Student: A proline juts from a strand of the target, an 8-oxo-dGTP diphosphatase, with an arginine on the loop just beyond. An 86-residue minibinder is set against this site.

The target sequence is MTQNSTTQIRRVVSAILMNEQGTVLLQQRDNADLKPDLPYPGYWTFFGGAVEPGEEPGDAIRRELLEELEIEAVLKFWQSYQCPARTIPGEVVTINYVYIGRLDRDLATMTLHEGQKMDYFSQSASTALELAFMQSPVLANFFEQRRILFNEADDE

The starting binder is PSVLEEVADILIDLAKAESKPDANSEEARPLMQRLIELLRENEESEDEESEVIVRLVRFFFKFFPSIAKKYLSDDELDFLEDYLDR

In silico complex, binder last:
Amino acid sequence: MTQNSTTQIRRVVSAILMNEQGTVLLQQRDNADLKPDLPYPGYWTFFGGAVEPGEEPGDAIRRELLEELEIEAVLKFWQSYQCPARTIPGEVVTINYVYIGRLDRDLATMTLHEGQKMDYFSQSASTALELAFMQSPVLANFFEQRRILFNEADDE
Amino acid sequence: PSVLEEVADILIDLAKAESKPDANSEEARPLMQRLIELLRENEESEDEESEVIVRLVRFFFKFFPSIAKKYLSDDELDFLEDYLDR
């Protein structure tokens, strides 16, 4: 995917990271008092960020995880979706490339470099969250499909 | 604001309204009606912006499939279905 220079579209990447207990890692966005014009203050999101010029989405998500959490993970592309977003001036739409991966790290062993906090959420716990950028149905679809999505030859 | 910007803002507000435990029809219904009005007014447009609008709206209803049936009449649903098949 390339960024559309004539239609105010940006490319972004996200990662859904699940541990052996079947819970997924999410981050909570900063509150409005820290960034008053930022959309979705205090909402929860997948880890991720913008794809830089000349960067492939797969490289972008690996870079973002290293920058935000200081981790590396084996990631598999799952799907993309378009989402209305007004994060910066001139932006109207994002195309979000969603990657999935396994991550079995305790919260205490990771450093959060952006946002106010992070936590692991079960499928049921996640339904009580307010997720940014239309991510609630994306996460629900992930939980419905997770066994198929992680079905690799080495896992039988 | 452009039509794309108005559509995007409506979809953001609709997504927020439908994310609450008790979806508020007093907030969502006028947003849905305004969305349909905008799409009808731009039905004949075939430029790059219109293509983006179609993809954005199609994806929104893929993830919120019940919302259209909740707020739109059968005639409005037929229109929407045809509009999204472009």

How should I read what happens when the binder is mutated?

Tutor: Every structure and outcome here comes from computational prediction, with nothing measured at the bench. Each variant carries one mutation and is compared with the best design so far. In the starting model, the binder's first and third helices lie against the target around that proline, Pro84, and that arginine, Arg86.

Student: Take alanine 8 to glycine, in the first helix. The alanine only grazes the target's Pro84 and Val92.

Tutor: The calculation disfavors it, and the binder cannot be placed with confidence. Glycine removes a methyl group and tends to loosen a helix, either of which could matter.

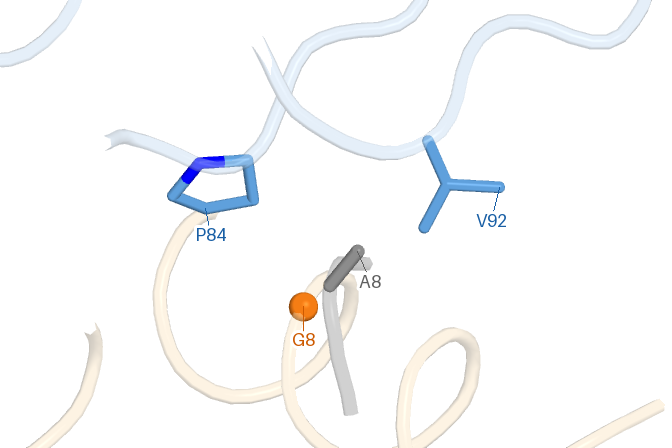
Alanine 8 to glycine near Pro84 and Val92, with the old side chain gray, the new one orange and target residues blue. Here and below, any dashes link polar atoms that lie close in one sampled model; the discussion ignores those that don't recur across predictions.

Student: In the third helix, the binder's Val52 rests against the target's Ile9. What about valine 52 to arginine?

Tutor: It is predicted to destabilize the complex, and no reliable pose emerges. A long, charged side chain is probably a poor partner for the hydrocarbon of an isoleucine.

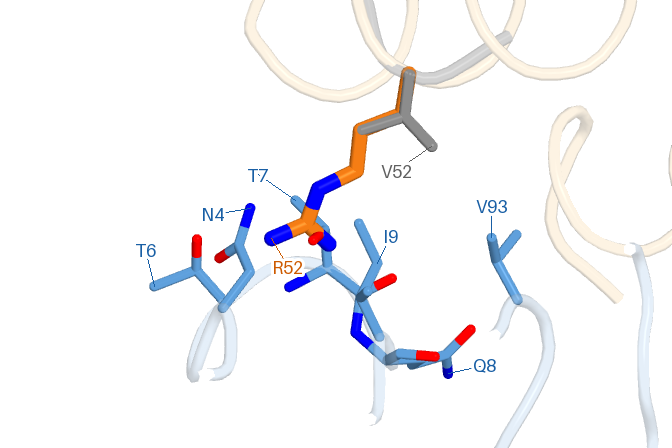
Valine 52 to arginine, with the target's Gln8, Ile9 and Val93.

Student: The binder's Glu5 forms a salt bridge with the target's Arg86 and leans on Val92. How does glutamate 5 to leucine fare?

Tutor: It is inferior by the score, with the binding arrangement left uncertain. Leucine might suit the valine, but it cannot pair with arginine, so the missing charge is the likely cost.

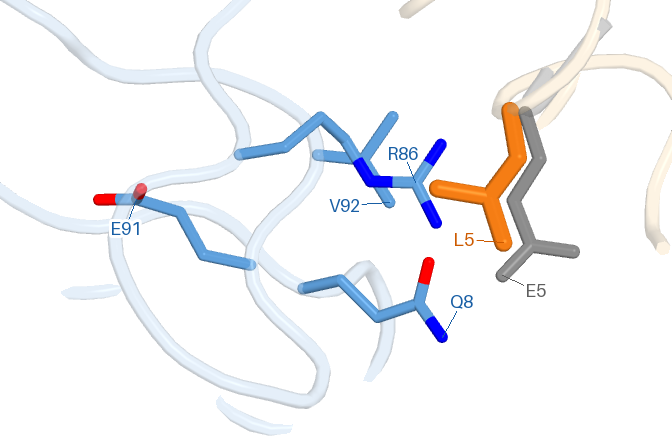
Glutamate 5 to leucine, with the target's Arg86 and Val92.

Student: And valine 52 to glutamate, again at the contact with the target's Ile9?

Tutor: The predicted effect is negative, and the model settles on no clear pose. With both charges disfavored here, I infer that this spot prefers a nonpolar side chain. Valine stays.

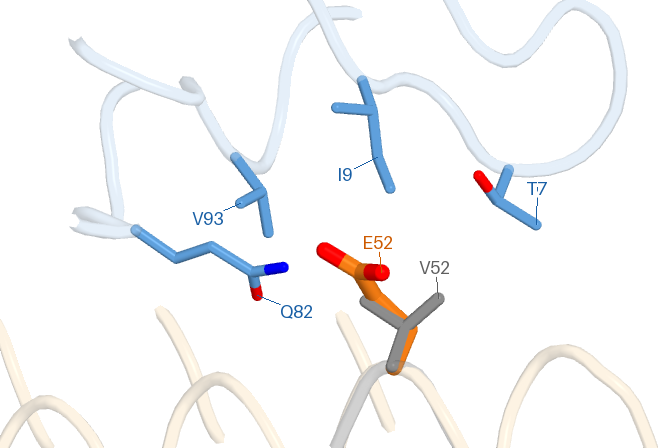
Valine 52 to glutamate, with the target's Ile9, Gln82 and Val93.

Student: Leu11, in the binder's first helix, just brushes the target's Pro84. What does leucine 11 to lysine do?

Tutor: It is expected to reduce affinity, and the binder's placement becomes doubtful. So faint a contact explains little. The leucine may help hold the binder's own helices together, a job lysine would do poorly.

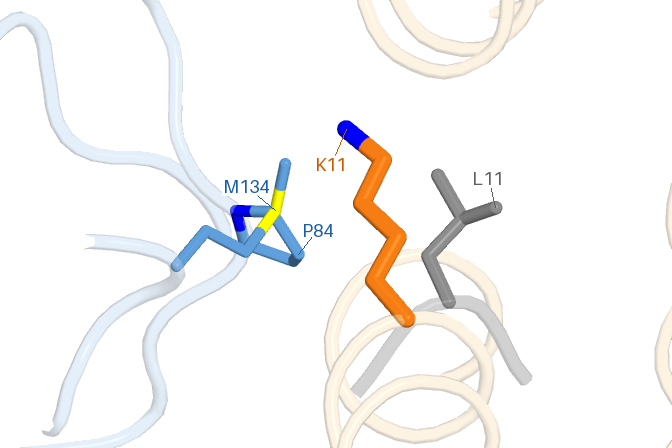
Leucine 11 to lysine, with the target's Pro84 and Met134.

Student: Further along that helix, Ser19 has no consistent contact with the target. What happens with serine 19 to arginine?

Tutor: The calculation favors it, and this variant becomes the best design so far. Arg19 lightly touches the target's Tyr43, while the binder's Arg55 gains a contact with the target's Gln82. Arginine's reach may extend the edge of the interface, though these modest contacts don't fully explain the gain.

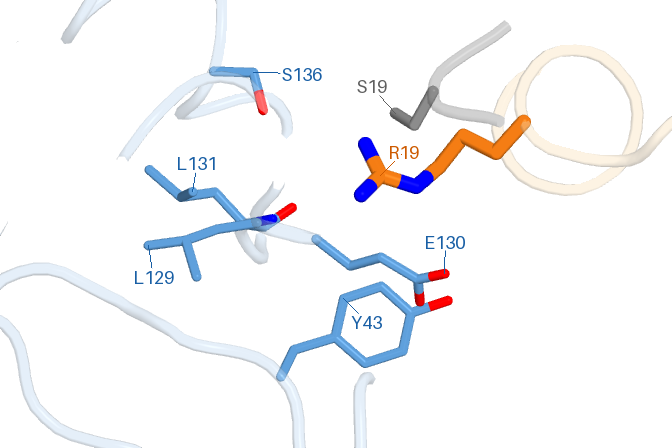
Serine 19 to arginine, with the target's Tyr43, Glu130 and Ser136.

Student: The binder's Asp9 also makes a salt bridge to the target's Arg86. What about aspartate 9 to glutamine?

Tutor: That is predicted to destabilize the complex severely, leaving no trustworthy pose. Glutamine can form hydrogen bonds, but it is neutral and longer. Together with the result at position 5, this suggests that Arg86 wants both carboxylates.

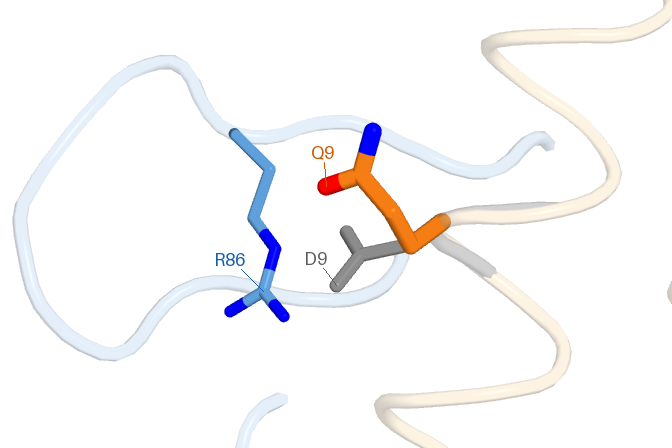
Aspartate 9 to glutamine, with the target's Arg86.

Student: Consider arginine 19 to methionine, where the arginine skims the target's Tyr43.

Tutor: The variant is inferior by the score, and its docking is uncertain, so Arg19 is kept. Methionine is also long and flexible, which hints that length is not enough and that arginine's charged, hydrogen-bonding tip contributes.

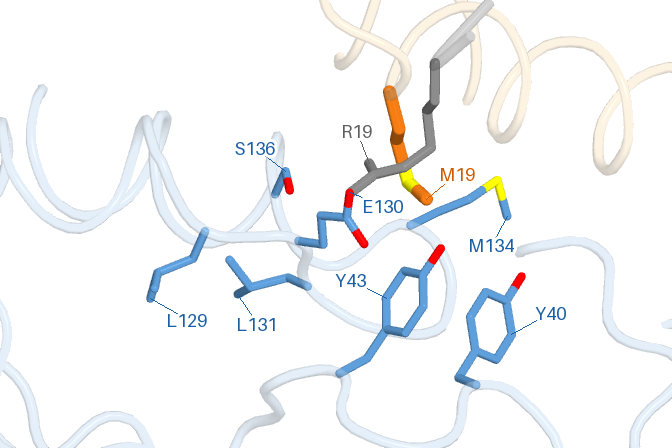
Arginine 19 to methionine, with the target's Tyr43, Glu130 and Ser136.

Student: The binder's Ile12 sits against the target's Pro84 and Ala85. How does isoleucine 12 to leucine compare?

Tutor: The predicted effect is neutral, and the design keeps isoleucine. Leucine still covers Pro84, though it no longer meets Ala85. The two side chains match in size and greasiness, which seems to matter more here than where they branch.

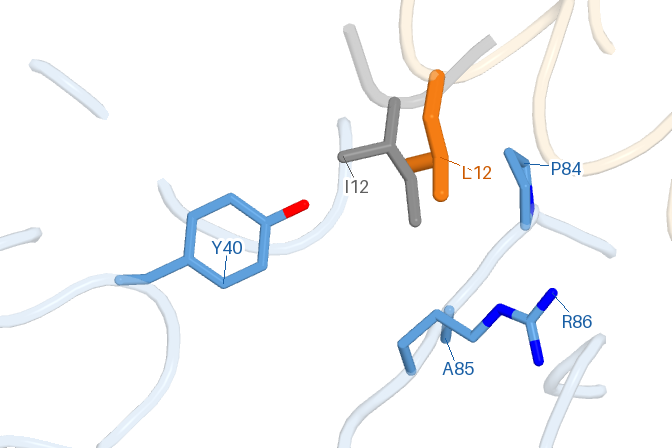
Isoleucine 12 to leucine, with the target's Pro84 and Ala85.

Student: In the third helix, Phe59 lies against the target's Tyr81 and Met134. What comes of phenylalanine 59 to serine?

Tutor: It is expected to enhance affinity, and it gives the new best design so far. Ser59 nestles against the target's Gln82 and forms a hydrogen bond to its backbone. The binder's Phe63 takes up the contacts with Tyr81 and Met134, while Arg55 loses its contact with Gln82. A small hydroxyl side chain probably suits the exposed backbone of this strand, and little nonpolar coverage seems to be sacrificed, since a neighbor fills in.

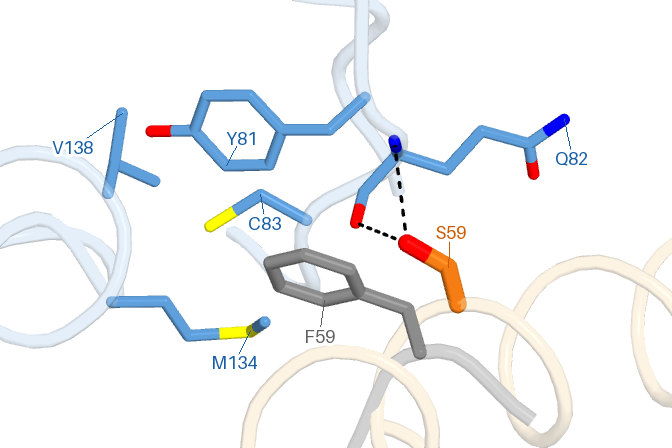
Phenylalanine 59 to serine, with the target's Tyr81, Gln82 and Met134.

Student: So the binder's Phe63 now touches the target's Tyr81, Met134, Pro137 and Val138. What about phenylalanine 63 to asparagine?

Tutor: The calculation strongly disfavors it and finds no convincing placement. Those target residues make a largely hydrophobic patch. A short, polar amide would likely cover it poorly and give up water without finding good hydrogen-bond partners.

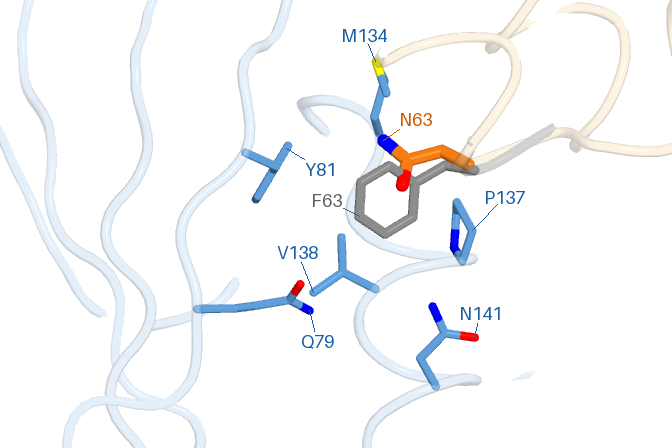
Phenylalanine 63 to asparagine, with the target's Tyr81, Met134, Pro137 and Val138.

Student: In the current design, the binder's Ala8 rests on the target's Pro84. Suppose we take alanine 8 to glutamine.

Tutor: The predicted effect is strongly negative, and the pose is no longer dependable. The helix apparently passes too close to the proline to fit a longer, polar side chain between them.

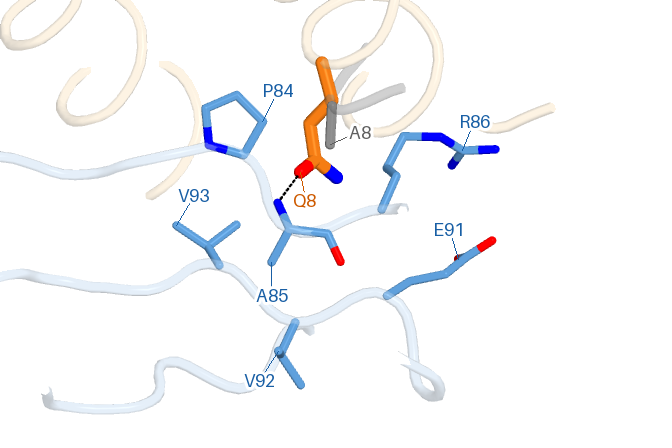
Alanine 8 to glutamine, with the target's Pro84, Arg86 and Val92.

Student: The binder's Ile12 leans on that same proline. How does isoleucine 12 to threonine do?

Tutor: It is expected to reduce affinity. Thr12 only grazes the target's Tyr40 and Pro84, and a new contact between the binder's Leu4 and the target's Val93 does not make up the difference. Threonine branches like isoleucine but is smaller and more polar. Since leucine is tolerated, nonpolar bulk looks like the requirement.

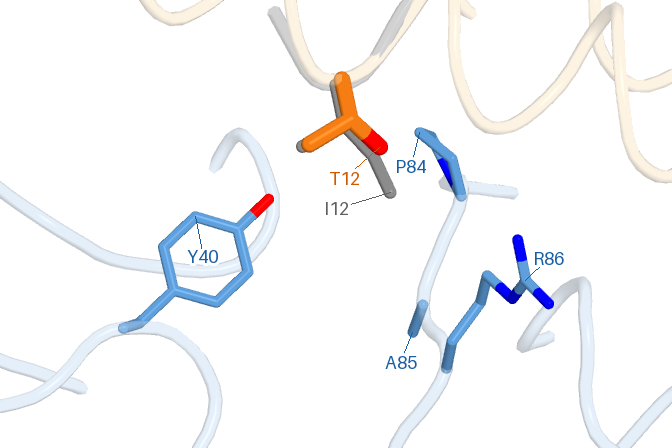
Isoleucine 12 to threonine, with the target's Tyr40 and Pro84.

Student: What about alanine 8 to tyrosine, putting a ring where the methyl meets the target's Pro84?

Tutor: It is far inferior by the score, with no well-defined complex. Aromatic rings often stack well on proline, but here there is probably no room. Glycine, glutamine and tyrosine all trail alanine, suggesting a snug space suited to a small, helix-friendly residue.

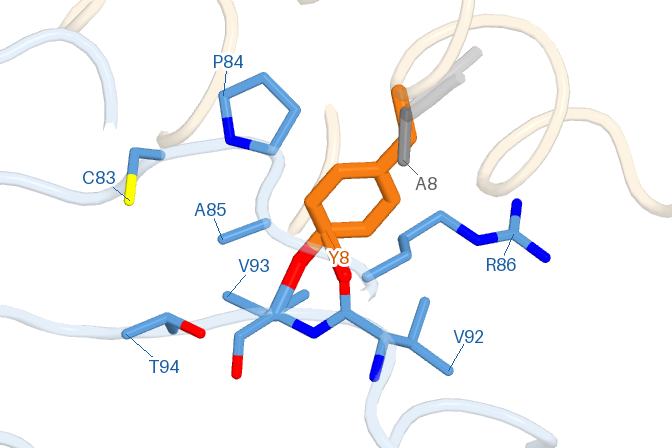
Alanine 8 to tyrosine, with the target's Pro84, Val92 and Val93.

Student: Leu56, in the binder's third helix, contacts the target's Gln82, Cys83, Pro84 and Val93. What does leucine 56 to tyrosine do?

Tutor: It is predicted to destabilize the complex greatly, and the model cannot say where the binder sits. Leucine appears to fit closely against these strands, so a longer, rigid ring with a hydroxyl would probably push the surfaces apart.

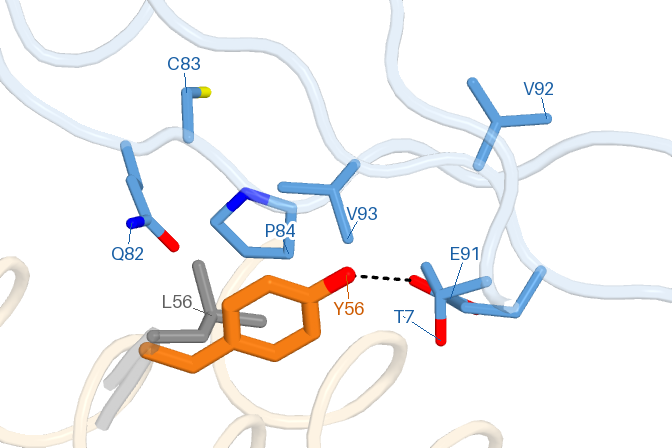
Leucine 56 to tyrosine, with the target's Gln82, Cys83, Pro84 and Val93.

Student: And phenylalanine 63 to leucine, on the patch formed by the target's Tyr81, Met134, Pro137 and Val138?

Tutor: The predicted effect is positive, so Leu63 joins Arg19 and Ser59 in the best design so far. It touches the same target residues, so the contacts alone don't explain the gain. Leucine may fit more comfortably while keeping the nonpolar character that asparagine lacks.

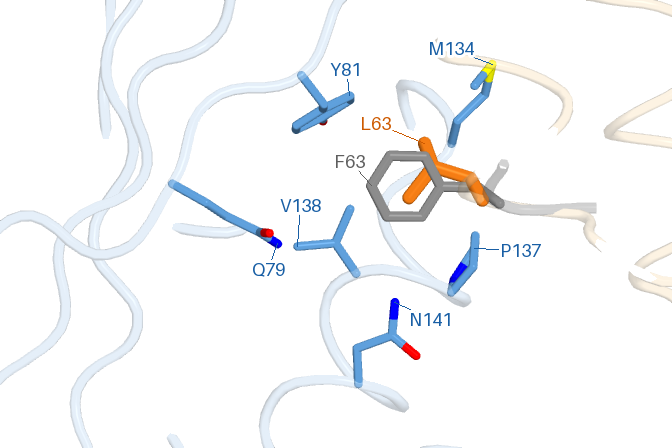
Phenylalanine 63 to leucine, with the target's Tyr81, Met134, Pro137 and Val138.

Student: The binder's Ser59 sits against the target's Gln82, hydrogen bonded to its backbone. How does serine 59 to arginine fare?

Tutor: It is heavily disfavored by the calculation, and no credible pose remains. Arginine can donate hydrogen bonds too, but from the end of a long chain. Serine outranks both phenylalanine and arginine, so a short polar group seems best suited to this close approach.

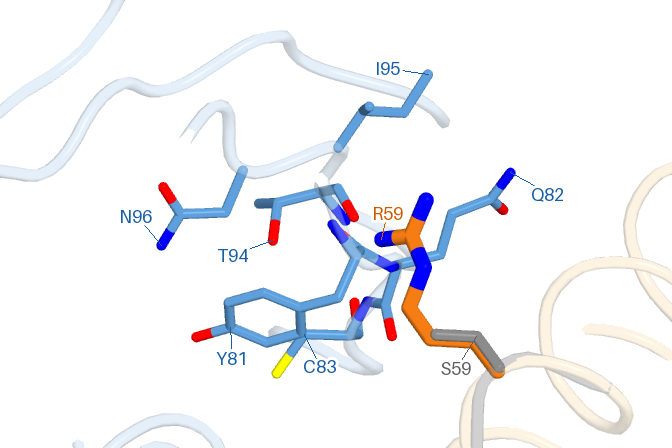
Serine 59 to arginine, with the target's Tyr81, Gln82 and Cys83.

Student: Phe64, in the loop after the binder's third helix, lies on the target's Met134 and Pro137. What about phenylalanine 64 to tyrosine?

Tutor: Predicted affinity is essentially unchanged, and phenylalanine stays. Tyrosine keeps the same contacts, so the ring presumably does the work while the hydroxyl adds little.

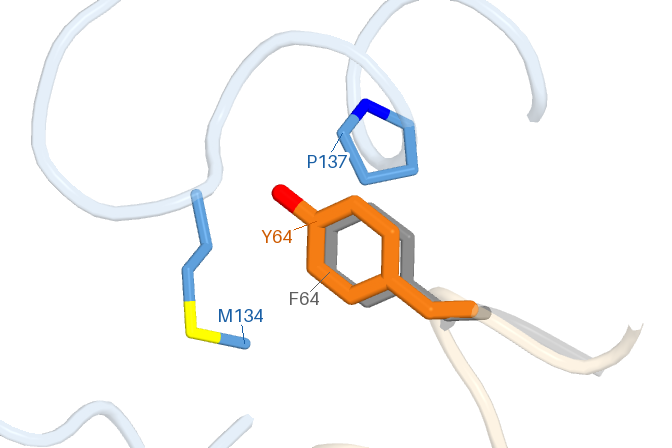
Phenylalanine 64 to tyrosine, with the target's Met134 and Pro137.

Student: Which design comes out best overall?

Tutor: The one combining serine 19 to arginine, phenylalanine 59 to serine and phenylalanine 63 to leucine. It is far superior to the start by the score, and its interface is predicted with confidence. In this model, Arg19 rests against the target's Ser136.

Its sequence is PSVLEEVADILIDLAKAERKPDANSEEARPLMQRLIELLRENEESEDEESEVIVRLVRSFFKLFPSIAKKYLSDDELDFLEDYLDR

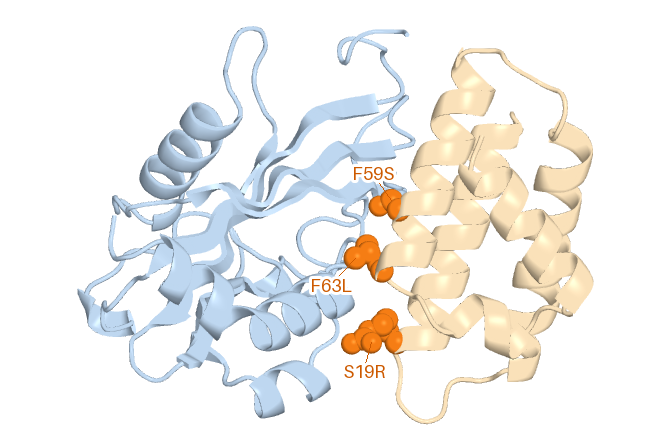
The final complex, with the target pale blue, the binder pale orange and the side chains that differ from the start as orange spheres.

Student: So what does this target want from a binder?

Tutor: The predictions favor acidic residues at binder positions 5 and 9, paired with the target's Arg86. Around the target's Pro84, they favor closely fitted nonpolar side chains: alanine at 8, isoleucine or leucine at 12, and leucine at 56. Leucine is also preferred to lysine at 11, and valine at 52 suits the target's Ile9.

They favor serine at 59 for the backbone of the target's Gln82, leucine at 63 for the patch of Tyr81, Met134, Pro137 and Val138, either phenylalanine or tyrosine at 64, and arginine at 19 on the rim. The binder's Leu4, Lys16 and Phe60 also meet the target, at Val92, Tyr40 and Met134 respectively, but their preferences are untested.

The predictions argue against neutralizing either acid, putting glycine at 8, crowding positions 8, 56 or 59 with larger side chains, and placing polar or charged groups at 11, 12, 52 or 63.